Substitutions in a minibinder against a Rhodospirillales ABM domain-containing protein

The starting design is an 88-residue minibinder that lays its second helix against an ABM domain-containing protein from Rhodospirillales.

Target sequence: MNLRALFDSCKPPYDRLEPFGCPPEFRRCIVSRFAIFVTVKLKPGTAEEFEPIILENATAAMRDEPECHEFHVMKNNEDPDTYHFFEVYSAPSSLDAHRETAHYKKFVSRTGDMVTEKHIQRVTMLNH

Starting design: QSHGLSAASISLIDAMANLYKNLGKSADDLQFELEVGDARLEKGKAEYKNSKTLTPAQRATLEENIVKAKKVIAESRAKLAEKEAAEQ

Folding the sequences together gives this model.
Amino acid sequence: MNLRALFDSCKPPYDRLEPFGCPPEFRRCIVSRFAIFVTVKLKPGTAEEFEPIILENATAAMRDEPECHEFHVMKNNEDPDTYHFFEVYSAPSSLDAHRETAHYKKFVSRTGDMVTEKHIQRVTMLNH
Amino acid sequence: QSHGLSAASISLIDAMANLYKNLGKSADDLQFELEVGDARLEKGKAEYKNSKTLTPAQRATLEENIVKAKKVIAESRAKLAEKEAAEQ
């Protein structure tokens, strides 16, 4: 069993909690954030149409998903057809939930023909 | 060109190619291509059912590509499941 996955569920593994607090491992799990760094490359000529669509998805995620804590959309200043997203969630399961939302599926449907490459990296935030 | 392939057929062929390209990549990257493939499949089915401009040849070809895309998506989803199991 992966202890990180257990703590990401925020379910305490201990039967004998101290009277005034959570076990240290449980507190570290609650404070920890799961994040992804996304790189998207677009077909030439689609960036102007792409931008409002991803911003709509980012806005909906921040509004409607309690477990989505940050959703930053960035343009690459060296390549106008490359975008990056930095997304912060409570746990990997929170990203799975994001992928099931209507707003995410709408984003995929509208932009799938524009995207030539997408790369997703799971990252650990070292500060908040 | 219109007398070769419809836009829907081209979209499905491209989706299948992208799925094959991504079979060796991470589960996250493959999952994105499956999500795109699903969306393109639904659009292709709707075009097959509703279009007033497809020629009979284009309609037959689109049907073939829908069948092929369903198979490639199913195979790719099985591969995704293997990748996700290996990450446990």
């Amino acid at each position: 069993m992966n202890l990180r996955a257990l703590f990401d569920s925020c379910k305490p593994p201990y039967d004998r909690l101290e009277p005034f607090g959570c076990p240290p491992e449980f507190r570290r799990c609650i404070v920890s954030r799961f994040a992804i760094f996304v790189t998207v490359k677009l077909k030439p000529g689609t960036a102007e149409e792409f931008e409002p669509i991803i911003l709509e998805n980012a806005t909906a995620a921040m509004r409607d998903e309690p477990e989505c804590h940050e959703f930053h959309v960035m343009k690459n200043n060296e390549d106008p057809d490359t975008y990056h997203f930095f997304e912060v969630y409570s746990a990997p399961s929170s990203l799975d939930a994001h992928r099931e939302t209507a707003h995410y599926k709408k984003f995929v449907s509208r932009t799938g023909d524009m995207v030539t490459e997408k790369h997703i990296q799971r990252v650990t935030m070292l500060n908040h | 060109q219109s007398h070769g392939l419809s836009a829907a057929s081209i979209s499905l062929i491209d989706a299948m190619a992208n799925l094959y390209k991504n079979l060796g990549k991470s589960a996250d990257d493959l999952q994105f291509e499956l999500e795109v493939g699903d969306a393109r499949l639904e659009k292709g089915k709707a075009e097959y059912k509703n279009s007033k401009t497809l020629t009979p040849a284009q309609r037959a070809t689109l049907e073939e590509n829908i069948v092929k895309a369903k198979k490639v998506i199913a195979e790719s989803r099985a591969k995704l499941a293997e990748k996700e199991a290996a990450e446990q």

At one end of the interface, binder Asp28 and Asp29 meet a target strand bearing His119, Ile120 and Arg122, while Asp28 and Gln31 reach Arg99 on a target helix. In the middle, binder Phe32 rests on target Val115 and Lys118. Farther along, binder Glu35, Val36, Ala39, Arg40 and Lys43 follow the target's helical stretch from Tyr104 to Asp113. Both chains have a Lys43.

All structures and outcomes here are computed predictions, not measurements, and real binding may differ. Each design makes one substitution in the parent sequence, meaning the best binder found up to that point.

1. Relative to the parent sequence, would Arg40Met, in the second helix, be expected to raise or lower binding? Raise it, most likely, and by a wide margin. Arginine forms a salt bridge with target Asp113 and a hydrogen bond to the Gly112 backbone; methionine gives these up and lies against Ser109 and Asp113. Elsewhere, binder Asp14 gains a salt bridge to target Lys43, while binder Asp29 and Glu35 stop packing on target His119 and Val108, respectively. A flexible, uncharged side chain may fit this edge better, since an exposed salt bridge often barely repays the cost of shedding water. This design becomes the parent sequence.

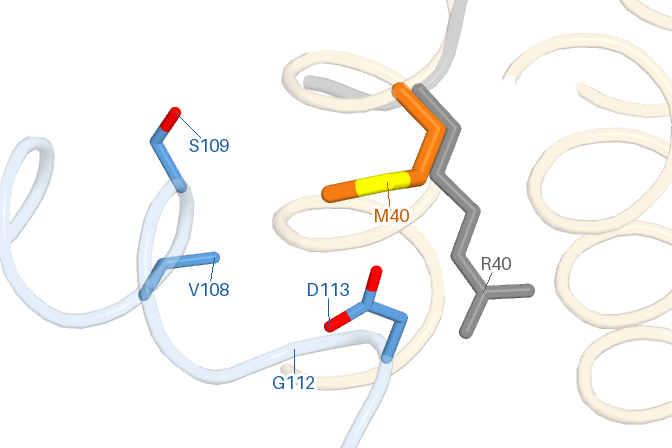
Arg40Met near target Ser109, Gly112 and Asp113, with the old side chain in gray, the new one in orange and target residues in blue. Here and below, any dashes link polar atoms that lie close in one sampled model; a bond that most other predictions lack is treated as absent in the text.

2. Consider Glu35His, midway along the second helix. Is it predicted to raise, lower or preserve binding? It lowers it. Glutamate hydrogen-bonds to target Tyr104 and packs against it. Histidine touches Tyr104 and Val108, but its hydrogen bond goes to the Arg99 backbone instead. A carboxylate is a good partner for a tyrosine hydroxyl, and the new contacts apparently do not make up for it. Glu35 stays.

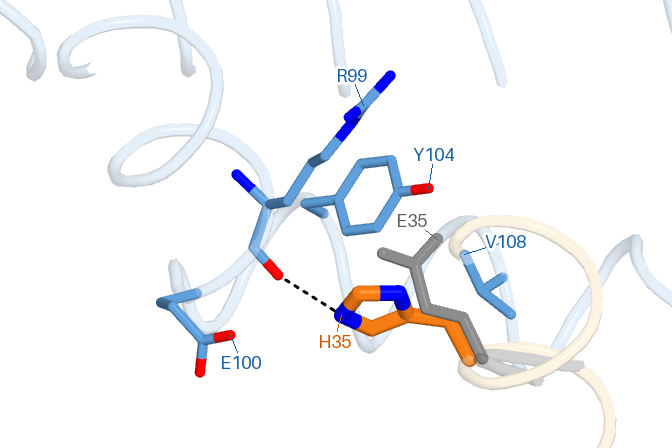
Glu35His with target Arg99, Tyr104 and Val108.

3. What happens to predicted binding in the Asp29Glu variant, which alters a residue facing the target strand? It likely stays put. Aspartate hydrogen-bonds to target His119 and the Ile120 backbone. Glutamate keeps the backbone bond and trades the other for packing against His119 and Ile120. Either acid can accept a hydrogen bond from the strand, which may be what matters here. With no clear gain, Asp29 is retained.

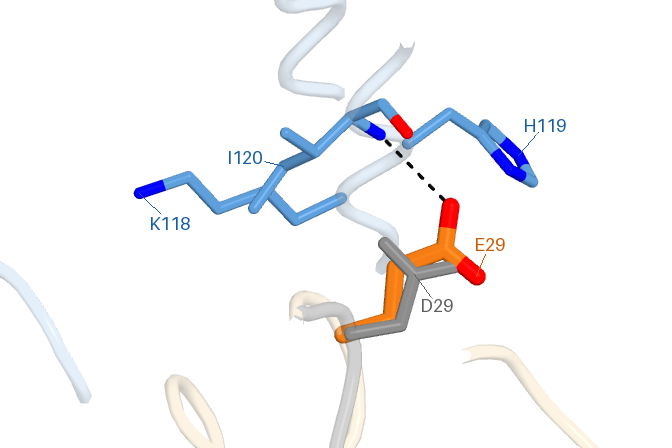
Asp29Glu beside target Lys118, His119 and Ile120.

4. Would Lys43Leu, farther along the binder's second helix, be expected to raise or lower binding? Lower it, most likely, and steeply. Lysine lies against target Ser109 and donates a hydrogen bond to its backbone. With leucine, the binder cannot be placed reliably on the target, so there are no new contacts to interpret. Leucine is shorter and has no side-chain donor, suggesting that lysine's reach and amino group help anchor this end. Lysine stays.

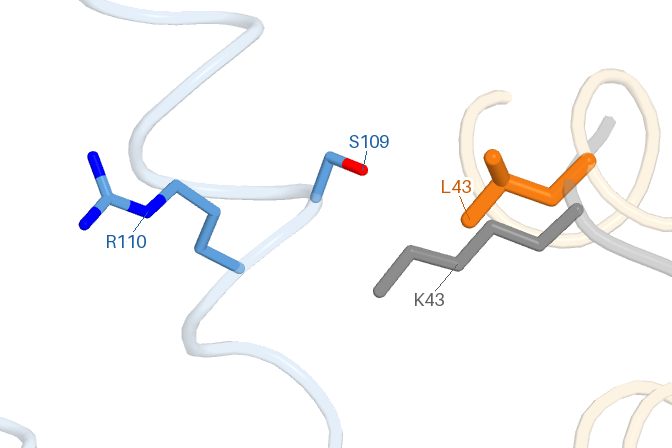
Binder Lys43Leu near target Ser109 and Arg110.

5. Consider Gln31Met, in the second helix. Does the prediction have it raising, lowering or preserving binding? Preserving it. In the parent sequence, glutamine both packs against target Arg99 and hydrogen-bonds to it. Methionine, similar in length, keeps only the packing. That hydrogen bond therefore seems dispensable when a side chain still lies along the arginine. The parent sequence keeps Gln31.

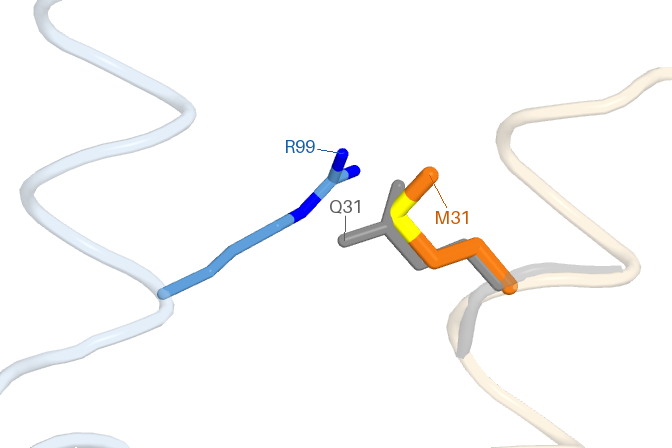
Gln31Met beside target Arg99.

6. What happens to predicted binding when Asp29Tyr is made opposite the target strand? It likely falls a long way. The hydrogen bonds to target His119 and the Ile120 backbone disappear. Tyrosine instead lies against Val115, Thr116 and Glu117, bonding to the Val115 backbone, and neighboring binder Asp28 loses its salt bridge to target Arg99. Where glutamate is tolerated, the bulky ring seems unable to keep the hold on the strand. Asp29 stays.

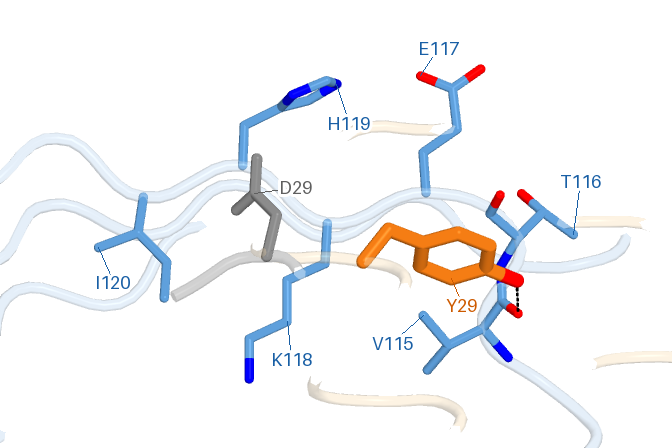
Asp29Tyr along the target segment from Val115 to Ile120.

7. Relative to the parent sequence, would Asp28Arg, early in the second helix, be expected to raise or lower binding? Lower it, most likely, and by a lot. Aspartate forms salt bridges with target Arg99 and Arg122 and rests on Ile120. The arginine variant yields no trustworthy arrangement of the complex. Putting a long, positive side chain between these arginines plausibly turns attraction into repulsion. The substitution is dropped.

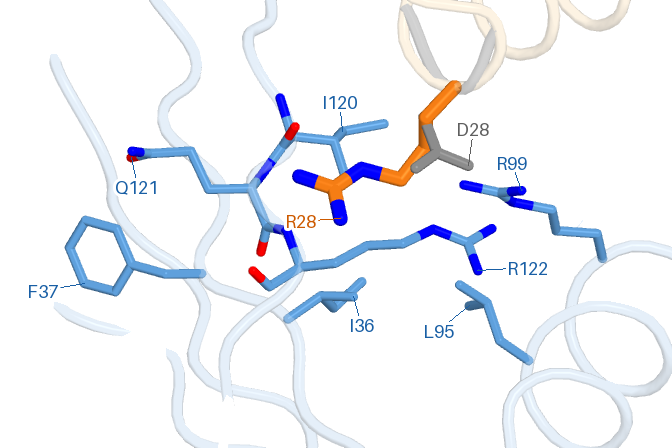
Asp28Arg laid onto the parent sequence's pose, with target Arg99, Ile120 and Arg122.

8. Consider Asp28Glu at the same position. Is it predicted to raise, lower or preserve binding? It lowers it sharply. Glutamate still packs on target Ile120 and pairs with Arg122, but the salt bridge to Arg99 is gone. Negative charge alone is apparently not enough: an extra methylene group may carry the carboxylate past the spot where it can serve both arginines. Aspartate is kept.

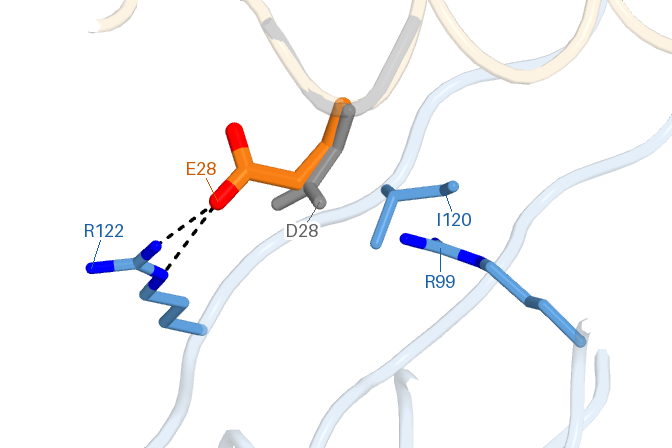
Asp28Glu with target Arg99, Ile120 and Arg122.

9. What happens to predicted binding in the Lys43Phe variant of the binder's second helix? It likely drops steeply. Lysine's packing and backbone hydrogen bond at target Ser109 belong to a complex that, with phenylalanine, can no longer be modelled with confidence. Neither an aromatic ring nor leucine stands in for lysine, which supports the idea that this spot needs a polar tip. The parent sequence is unchanged.

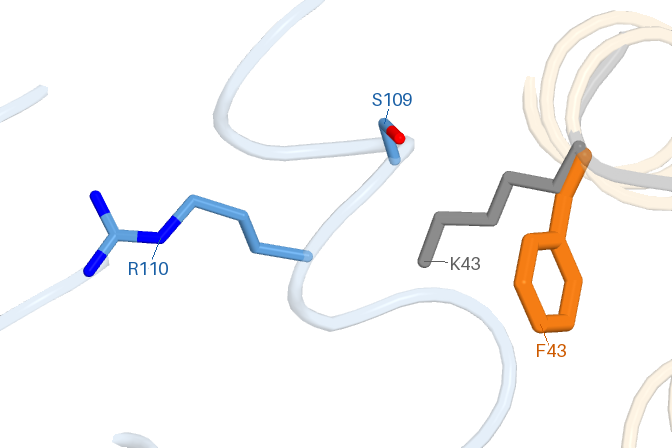
Binder Lys43Phe laid onto the parent sequence's pose, near target Ser109 and Arg110.

10. Would Ala39Gln, on the target-facing side of the second helix, be expected to raise or lower binding? Lower it, most likely, and by a large amount. Alanine and glutamine both pack against target Ser109, so the contacts do not explain the drop. One possibility is that the helices approach closely here, leaving room for a methyl group but little more. Ala39 stays.

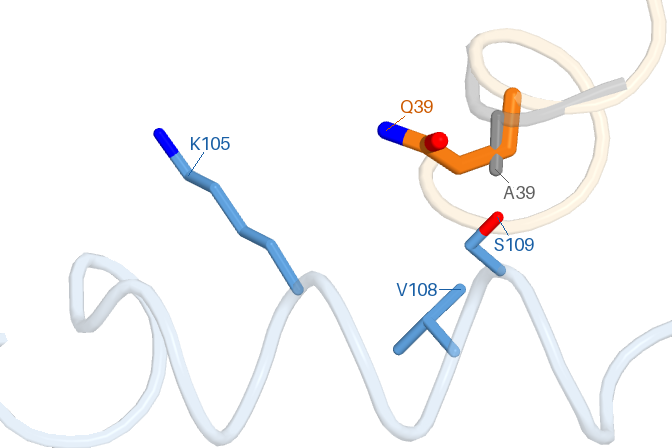
Ala39Gln with target Lys105, Val108 and Ser109.

11. Consider Asp28Phe, early in the second helix. Is binding predicted to rise, fall or hold? It falls heavily. Phenylalanine packs against target Leu95, Ile120 and Arg122 but cannot form aspartate's salt bridges. The disruption spreads: binder Asp29 loses its hydrogen bonds to target His119 and Ile120, and binder Phe32 leaves target Val115. Nonpolar contact seems a poor exchange for a precisely placed charge, and Asp28 is retained.

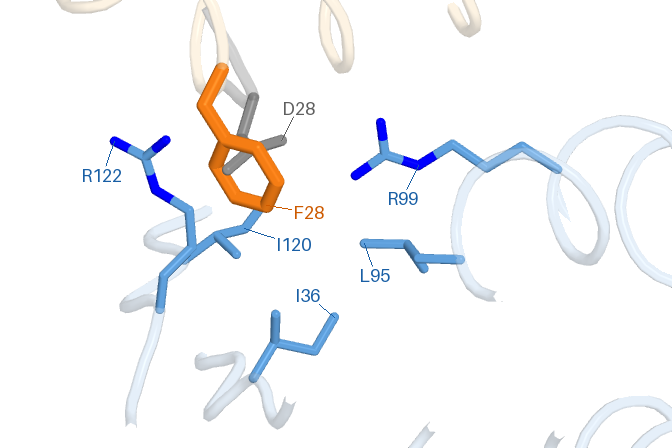
Asp28Phe with target Leu95, Arg99, Ile120 and Arg122.

12. What happens to predicted binding in the Lys21Tyr variant, in the binder's first helix? It likely goes down. Lysine only grazes target Thr116, and tyrosine makes no consistent contact with the target. So small a change in contacts does not account for the decline, which might instead reflect the lost charge or an effect on the binder's own helix. Lys21 stays.

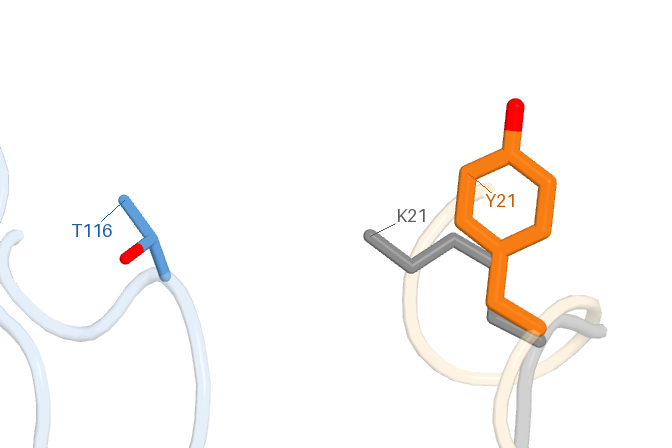
Lys21Tyr near target Thr116.

13. Relative to the parent sequence, would Asp14Gln, in the first helix, be expected to raise or lower binding? Neither; it would likely leave binding about the same. Aspartate's salt bridge to Lys43, on a target loop, becomes a hydrogen bond from glutamine to the same residue. A neutral polar partner seems to serve this lysine about as well as a charged one. Asp14 is retained.

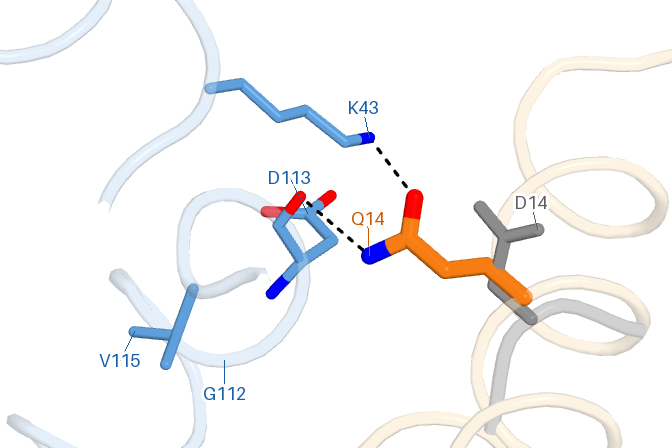
Asp14Gln with target Lys43, Gly112, Asp113 and Val115.

14. Consider Phe32Trp, in the second helix at the center of the interface. Is it predicted to raise, lower or preserve binding? It raises it. Phenylalanine rests on target Val115 and Lys118; tryptophan keeps these contacts and extends to Phe107 and Val108. Binder Asp29 also regains its packing on target His119, as does binder Glu35 on target Val108. The larger ring probably fills a hydrophobic hollow between helix and strand more completely. This design becomes the parent sequence, carrying Trp32 alongside Met40.

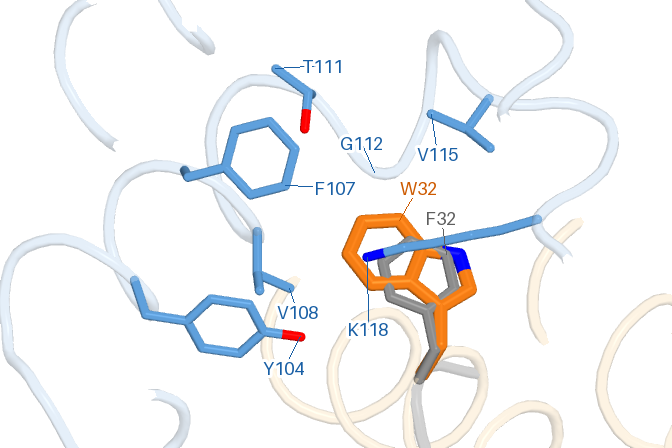
Phe32Trp among target Phe107, Val108, Val115 and Lys118.

15. What happens to predicted binding in the Asn18Ile variant, in the first helix? It likely goes down a great deal. Asparagine just brushes target Val115, isoleucine finds no lasting contact, and binder Asp14 loses its salt bridge to target Lys43. These changes explain little of so large a drop, though the branched, nonpolar side chain may shift how the first helix sits. Asn18 stays.

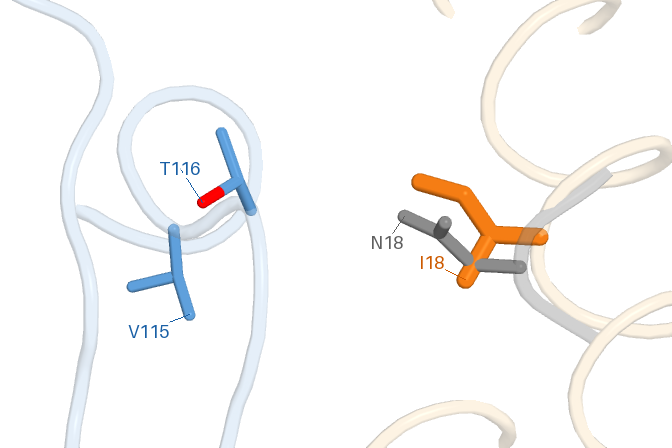
Asn18Ile near target Val115 and Thr116.

16. Would Glu35Val, in the second helix, be expected to raise or lower binding? Lower it, most likely, and substantially. Valine packs on target Lys105 and Val108 but loses glutamate's hydrogen bond and packing with Tyr104. Binder Asn22 and Glu33 gain contacts with target Lys118, while binder Asp29 releases target His119 and binder Asp14 releases target Lys43, suggesting that the binder shifts. As with histidine, losing the Tyr104 bond accompanies weaker predicted binding, and valine is also a poor helix former. Glu35 stays.

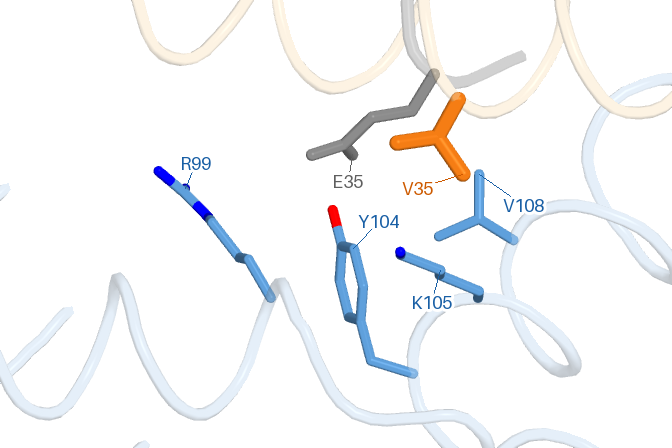
Glu35Val with target Tyr104, Lys105 and Val108.

17. Consider Met40Ala, in the second helix. Is it predicted to raise, lower or preserve binding? It lowers it. In the current parent sequence, methionine only lightly touches target Val108, Ser109 and Asp113, and alanine keeps no steady contact. Even that light coverage seems useful, so methionine probably offers more than the mere absence of arginine. Met40 is kept.

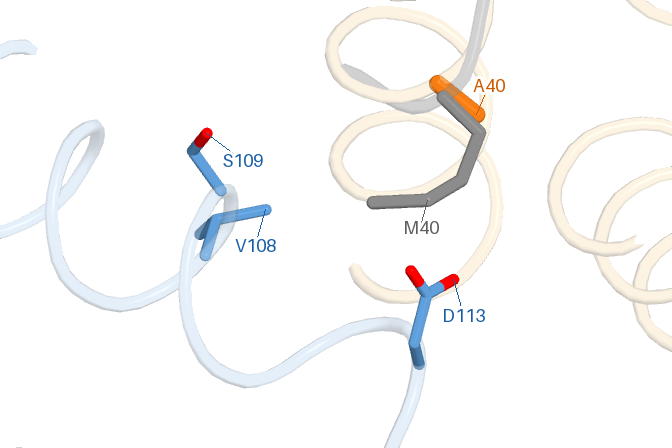
Met40Ala near target Val108, Ser109 and Asp113.

The best design overall is design 14, which combines Arg40Met and Phe32Trp. It is predicted to bind far better than the starting design, and its interface is modelled with confidence.

Final design: QSHGLSAASISLIDAMANLYKNLGKSADDLQWELEVGDAMLEKGKAEYKNSKTLTPAQRATLEENIVKAKKVIAESRAKLAEKEAAEQ

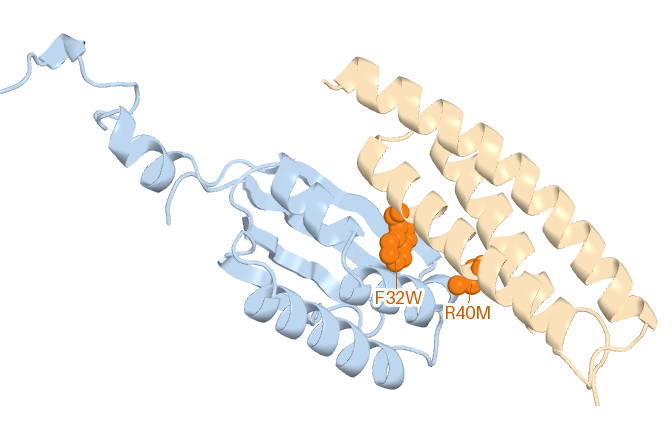
The whole final complex, with the target in pale blue, the binder in pale orange and the side chains that differ from the start as orange spheres.

For this target, the predictions favor a helix with a large aromatic residue at its center and well-placed polar groups on either side. Tryptophan at binder position 32 covers target Phe107, Val108, Val115 and Lys118. Position 28 calls for aspartate, spanning target Arg99 and Arg122; a longer acid, a positive charge and an aromatic ring all fare much worse. Position 29 accepts either acid against the Ile120 backbone, but not tyrosine. Glutamate at 35 suits target Tyr104, and binder Lys43 suits the backbone of target Ser109.

The predictions also favor keeping position 39 small and giving position 40 methionine's long, uncharged side chain. There is latitude at 31, where glutamine or methionine can lie along target Arg99, and at 14, where aspartate or glutamine can meet target Lys43. They argue against replacing the polar anchors with hydrophobic residues, and against treating Asn18 and Lys21 in the binder's first helix as free to change simply because they touch the target so lightly.